Substitutions in a nanobody against an acyl carrier protein

The target is an acyl carrier protein from Acidimicrobiia, possibly a single domain of it: MKTLTNEAANAIVVEAICAVAPDTANELAGIGLDQDVFQALELDSMDHVNVITRIWEETGIEIAERDYGRLRTLDSLTTFLISAMGSGSERPKSV

The starting binder is a nanobody, numbered sequentially along its chain: QVQLQESGGGLVQPGGSLRLSCAASGTIFSVGALGWYRQAPGKERELVASILKSGIAFYAESVEGRFTISRDNVKNTLYLQMNSLKPEDTAMYYCRDFRSGSWGQGTQVTVSS

This is the structural model for those sequences.
Amino acid sequence: MKTLTNEAANAIVVEAICAVAPDTANELAGIGLDQDVFQALELDSMDHVNVITRIWEETGIEIAERDYGRLRTLDSLTTFLISAMGSGSERPKSV
Amino acid sequence: QVQLQESGGGLVQPGGSLRLSCAASGTIFSVGALGWYRQAPGKERELVASILKSGIAFYAESVEGRFTISRDNVKNTLYLQMNSLKPEDTAMYYCRDFRSGSWGQGTQVTVSS
């Protein structure tokens, strides 16, 4: 069962890529969720940063630079946002 | 940073309506996304509605067509209009500012006959 967080995160990622690279919108639908979307769309490192910046602009959710390298697929970007937007499944731990 | 206070919860009969408010204080109410979450007893907290900086809104399937998220940037306030309430909507409702990651204290909504 999909939650609002999954649908919202996917929409945010897709919108961000399309905003940065509008000429790629038709190709985006054919890209696998675990495929490097920037490589597949022939987008460079500046486009990658611009997509991350767009996500931050829309959501306010900050993405640390140490995470940029692992955030290159539709699945990884969506999963990151799902975690950040939170379903409430992560509980604070005090040890 | 941002301090959030929810209000507008209460006890309501099935089919009734409530309007939740979330007021921000401190430096600034977010220029990013805002959301309403809920947590029923024994369940995980879930996002039920969110609104992006651009104004695009998303809703959980369980509340689509019944709940409306909105914000008033002049009053620095986030709203959740809840119509056609059902017992399964019973939960503590929280607002969240995604830029700061801040949560409010919560407001209880109880839908019972």
């Amino acid at each position: 069962m999909k939650t609002l967080t999954n649908e919202a995160a996917n929409a945010i990622v897709v919108e961000a890529i399309c905003a940065v690279a509008p000429d790629t919108a038709n190709e985006l639908a054919g890209i696998g969720l675990d495929q490097d979307v920037f490589q597949a769309l022939e987008l460079d490192s500046m486009d990658h940063v611009n997509v991350i910046t767009r996500i931050w602009e829309e959501t306010g959710i900050e993405i640390a630079e140490r995470d940029y390298g692992r955030l290159r697929t539709l699945d990884s970007l969506t999963t990151f946002l799902i975690s950040a937007m939170g379903s409430g499944s992560e509980r604070p731990k005090s040890v | 940073q941002v301090q959030l206070q929810e209000s507008g919860g209460g006890l309501v009969q099935p089919g009734g309506s409530l309007r939740l408010s979330c007021a921000a204080s401190g430096t600034i109410f977010s220029v990013g996304a805002l959301g309403w979450y809920r947590q029923a007893p024994g369940k995980e907290r879930e996002l039920v509605a969110s609104i992006l900086k651009s104004g695009i809104a998303f809703y959980a399937e369980s509340v689509e067509g019944r709940f409306t998220i909105s914000r008033d940037n002049v009053k620095n306030t986030l709203y959740l209009q809840m119509n056609s309430l059902k017992p399964e909507d019973t939960a503590m409702y929280y607002c969240r500012d995604f830029r700061s990651g801040s949560w409010g204290q919560g407001t209880q909504v109880t839908v019972s006959s």

Nothing here was measured in an experiment; all structures and effects on binding are computational predictions.

What does L52→I do to complex formation with the target? Complex formation is predicted to be disfavoured relative to the starting design, our first baseline. The binder's L52, in CDR2, rests against target I12, whereas the mutant has no reliably modelled pose. Isoleucine is just as hydrophobic but branches closer to the backbone, so shape may matter here. L52 stays.

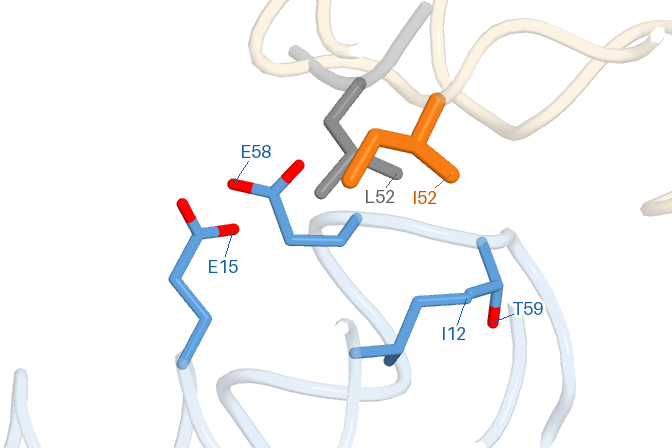
L52→I near target I12, E15, E58 and T59, with the old side chain gray, the new one orange and target residues blue. Here and below, any dashes link polar atoms that lie close in one sampled model; some don't hold up in repeat predictions, and the text doesn't count them.

If F98→T went into the binder, would the complex be more or less stable? Less stable, by prediction. F98 in CDR3 lies against target I61 and M85, and with threonine the binder cannot be placed with confidence. A small, partly polar side chain probably covers this greasy pair poorly, and F98 is kept.

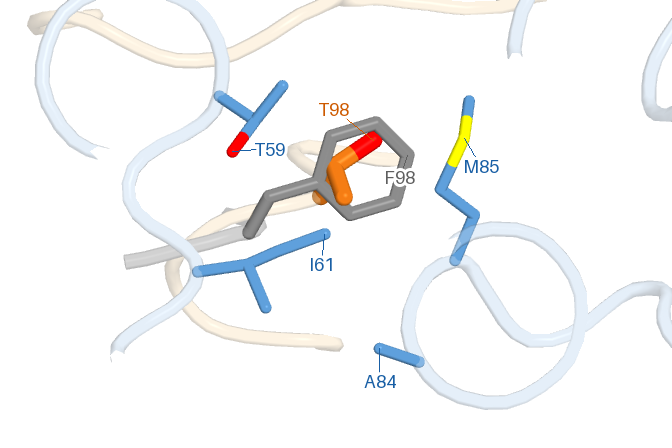
F98→T near target T59, I61, A84 and M85.

Is F58→L likely to make the binder stickier toward the target? No, binding is likely unchanged. The binder's F58, in CDR2, touches target L4, A8 and A11, while leucine reaches only A11. The ring's wider coverage seems to add little, but the mutant offers no gain and is set aside.

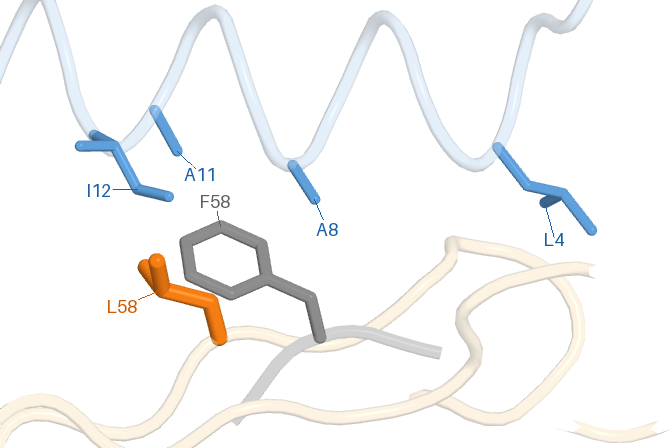
F58→L near target L4, A8, A11 and I12.

Do F98→I and R99→H together leave the binder binding better or worse than the baseline? Worse, in the prediction. These CDR3 neighbours originally meet target I61 and M85 through F98, and target G60 through R99; the mutant yields no dependable pose. Isoleucine may fit badly, or histidine may lack arginine's reach, but the effects cannot be separated. Neither substitution is kept.

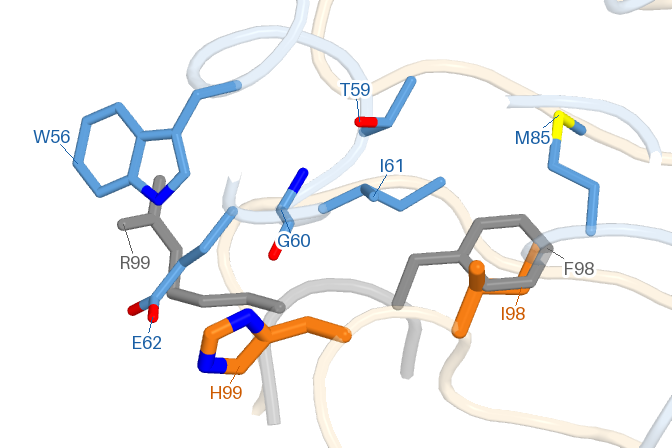
F98→I and R99→H near target G60, I61 and M85.

How does R96→F affect complex formation? It is predicted to be disfavoured. R96 in CDR3 hydrogen-bonds to the backbone of target A84 and M85, at the end of a helix. The mutant's pose is uncertain, but a phenyl ring cannot donate such bonds, which plausibly explains the loss. R96 remains.

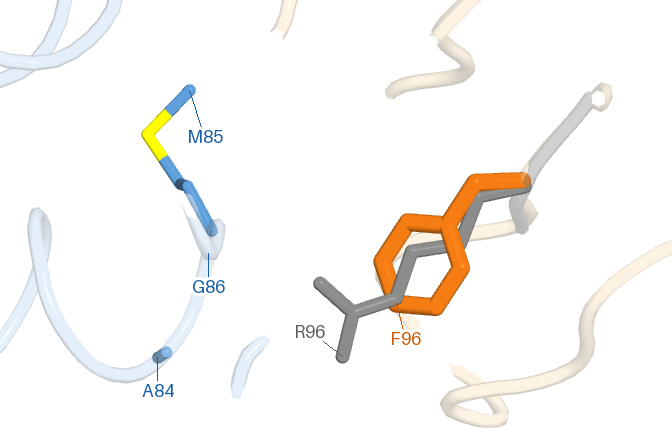
R96→F, laid onto the earlier design's pose, near target A84, M85 and G86.

With K53→R and R99→Y in the binder, would the complex be more or less stable? It is expected to be less stable. K53 in CDR2 leans on target E58 and shares a backbone hydrogen bond with it, while R99 touches target G60. No trustworthy pose emerges for the mutant. Losing the charge and flexibility at 99 is the more drastic change chemically, but this pair cannot establish which is responsible. Both are dropped.

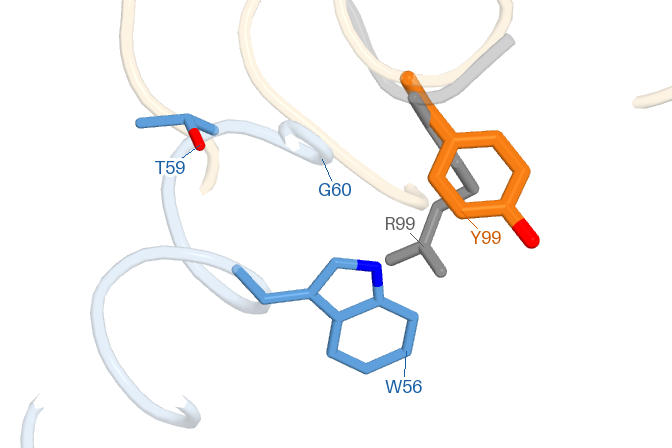
R99→Y near target W56, T59 and G60.

Should A33→G make the binder stickier? Yes, it is predicted to be stickier. A33 in CDR1 forms backbone-to-backbone hydrogen bonds with target E58 and T59, and also presses against T59. Glycine keeps the bonds and gives up that extra contact. Removing the methyl group may relieve crowding or let the backbone settle more comfortably against the target. This mutant becomes the baseline.

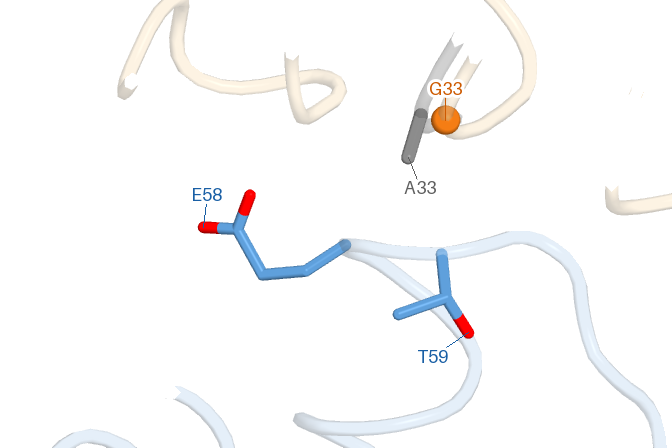
A33→G near target E58 and T59.

Does R99→K leave binding better or worse than the new baseline? Neither; predicted binding is about equal. Lysine touches target G60 just as arginine does. Both are long, flexible and positive, so arginine's particular head group appears unnecessary. The baseline keeps R99.

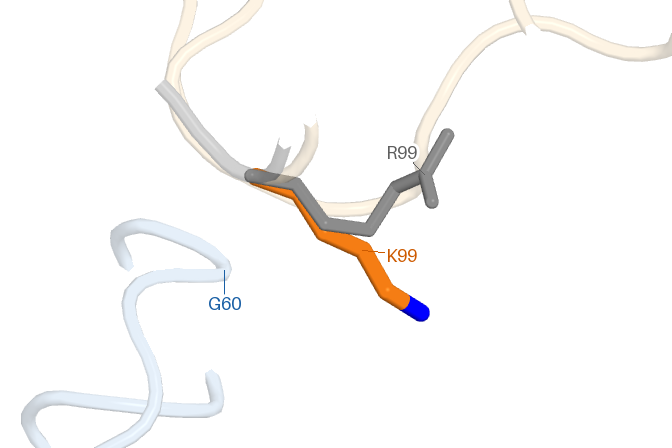
R99→K near target G60.

What is the effect of R96→G on complex formation? It is predicted to be strongly disfavoured. Glycine removes the whole side chain that bonds to the backbone of target A84 and M85, and no credible pose is found. Since phenylalanine also loses here, bulk alone seems insufficient and arginine's hydrogen-bond donors probably matter. R96 stays.

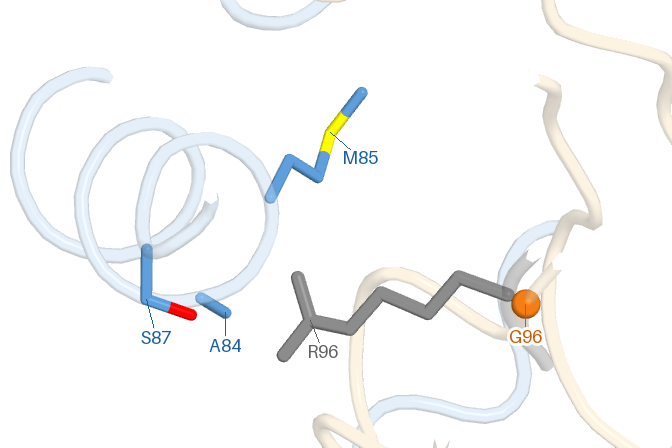
R96→G, laid onto the earlier design's pose, near target A84, M85 and S87.

If S50→M went in, would the complex be more or less stable? Much more stable, as computed. S50 in CDR2 only grazes target L4 and A8, whereas methionine reaches target I12 and M85. Its long, pliable, nonpolar side chain probably fills a space that serine leaves open, joining the patches already touched by the binder's L52 and F98. M50 joins G33 in the baseline.

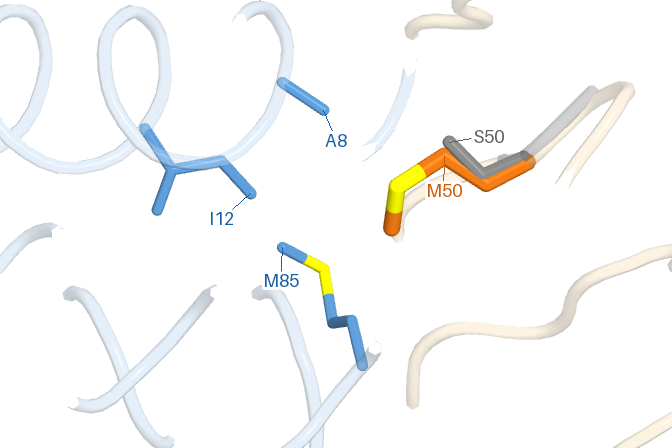
S50→M near target A8, I12 and M85.

Are L52→P and S54→A together likely to make the binder stickier? No, the prediction is far less sticky. In this baseline L52 contacts target I12 and E58, and its CDR2 neighbour S54 hydrogen-bonds to that glutamate through both backbone and side chain. The mutant has no convincing pose. Proline may distort the loop and alanine lacks the hydroxyl, so either or both could be responsible. Neither is retained.

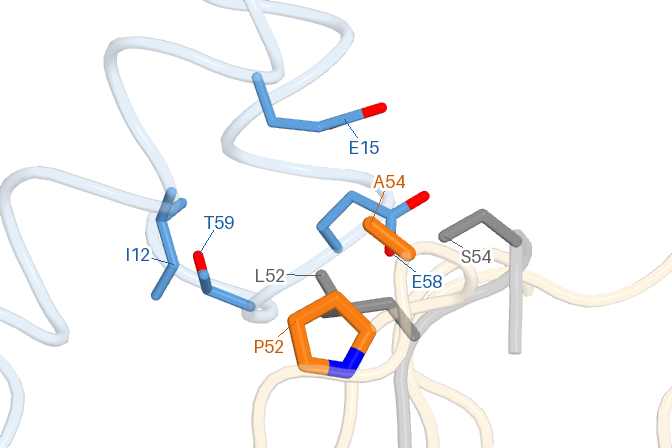
L52→P and S54→A near target I12, E15, E58 and T59.

Does S54→H leave binding better or worse than the baseline? Worse, according to the model. Histidine still hydrogen-bonds to target E58 and also lies against it, but the bond from the binder's backbone disappears. Elsewhere, framework W103 loses touch with target P92. The larger side chain may prevent the close approach that lets serine bond in both ways, and S54 is kept.

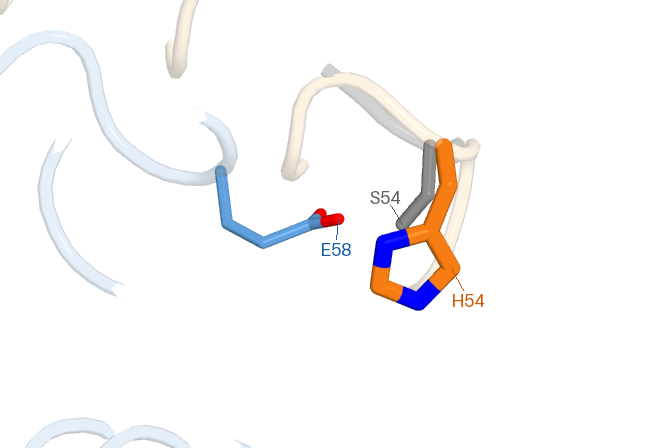
S54→H near target E58.

What do I28→D and A57→T together do to complex formation? It is predicted to be favoured. Neither binder position, 28 in CDR1 or 57 in CDR2, touches the target consistently before or after. Framework A60 gains a contact with target L4, but the contacts do not really explain the improvement, and neither substitution can be credited alone. Both enter the baseline.

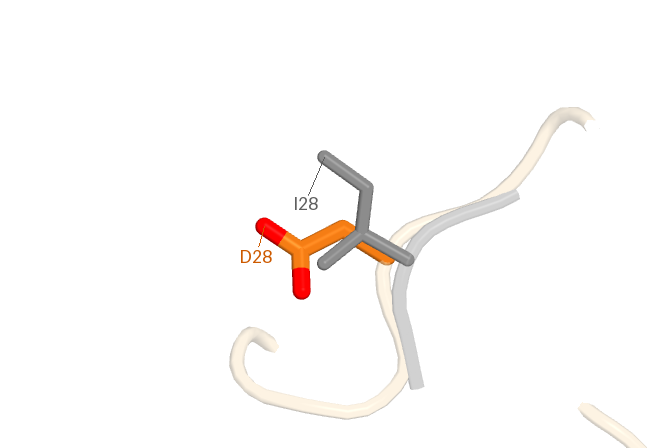
I28→D, with no target residue close enough to be drawn.

With K53→R on its own, would the complex be more or less stable? About equally stable, by prediction. Arginine preserves lysine's backbone bond and contact with target E58, adds a salt bridge to it, and both touches target E57 and bonds to its backbone. Meanwhile the binder's F58 gains contact with target L4 and its A60 loses it. The added polar contacts may only repay the cost of displacing water. This result also casts suspicion on R99→Y in the earlier pair, although the baseline has since changed. K53 stays.

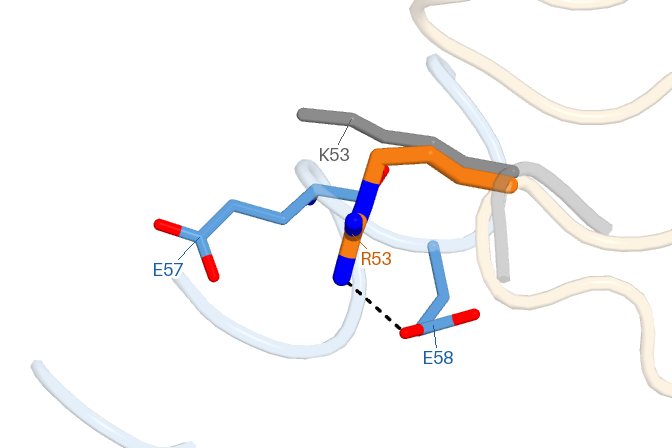
K53→R near target E57 and E58.

Is S54→K likely to make the binder stickier? No, it is likely less sticky. Lysine keeps the backbone bond to target E58 and lies against that residue, but loses serine's side-chain bond and brings a positive charge close to target R54. The binder's L52 also loses target E58, its F58 trades target I12 for L4, and its A60 loses L4. Charge repulsion may contribute, and together with histidine this suggests that large side chains fit poorly here. S54 is retained.

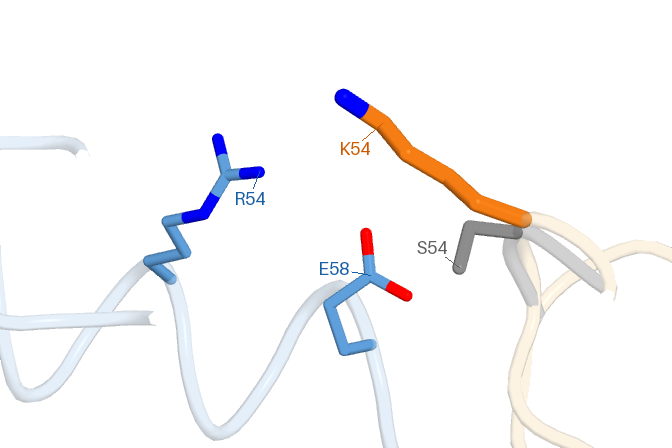
S54→K near target R54 and E58.

Does L52→H leave binding better or worse than the baseline? Far worse, in the prediction. Leucine's contacts with target I12 and E58 give way to a pose too uncertain to interpret. A flat, polar ring is probably a poor partner for I12, and the earlier loss with isoleucine suggests that the site needs leucine's shape as well as its hydrophobicity. L52 remains.

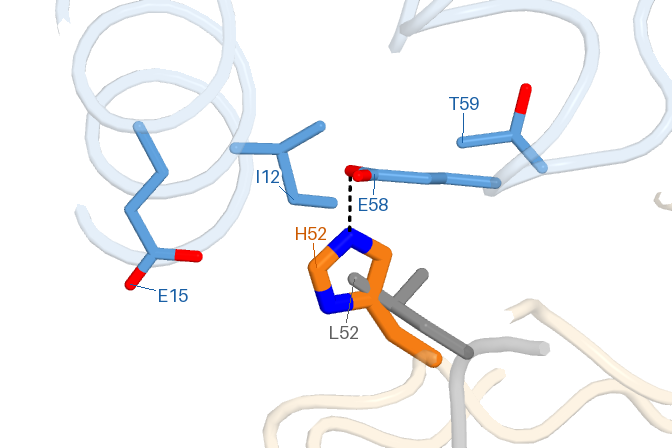
L52→H near target I12, E15, E58 and T59.

How does F98→L affect complex formation? It is predicted to be essentially unaffected. Leucine contacts target I61 and M85 as phenylalanine does, so an aromatic ring seems optional. Threonine and isoleucine both branch next to the backbone, which might explain their poorer showing, although isoleucine was only tried alongside R99→H. F98 is kept.

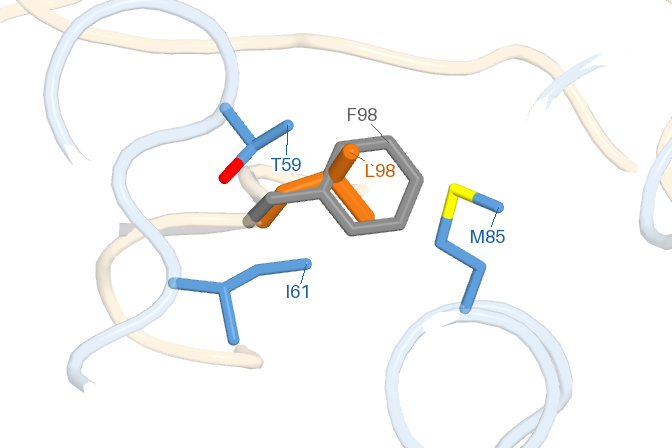
F98→L near target T59, I61 and M85.

The best design overall carries I28→D, A33→G, S50→M and A57→T. It has a confidently modelled interface and is predicted to bind far better than the starting nanobody.

Its sequence is: QVQLQESGGGLVQPGGSLRLSCAASGTDFSVGGLGWYRQAPGKERELVAMILKSGITFYAESVEGRFTISRDNVKNTLYLQMNSLKPEDTAMYYCRDFRSGSWGQGTQVTVSS

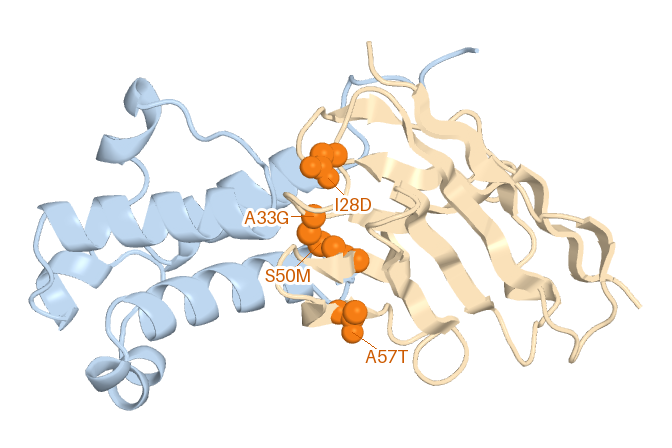
The whole final complex, with the target pale blue, the binder pale orange and side chains that differ from the start as orange spheres.

Against this target, the predictions favour nonpolar cover over its I12, I61 and M85. The binder supplies this with a long, flexible methionine at 50, leucine at 52, and phenylalanine or leucine at 98. Binder position 58 accepts either phenylalanine or leucine against the target helix around A11.

Around that patch, the predictions favour closely fitted hydrogen bonds. Glycine at binder 33 pairs with the backbone of target E58 and T59, and a small serine at binder 54 bonds to target E58. Arginine at binder 96 reaches the target's backbone, at A84 and G86 in the final design. Lysine and arginine serve about equally at binder 53 and 99, while D28 and T57 are supported only as a pair, for reasons that remain unclear.

The predictions argue against isoleucine or histidine at binder 52, bulky or positive side chains at 54, replacements at 96 that cannot donate side-chain hydrogen bonds, and a small polar residue at 98. Proline at 52, alanine at 54, isoleucine at 98 and rings at 99 are suspect too, though each was tried only alongside another substitution.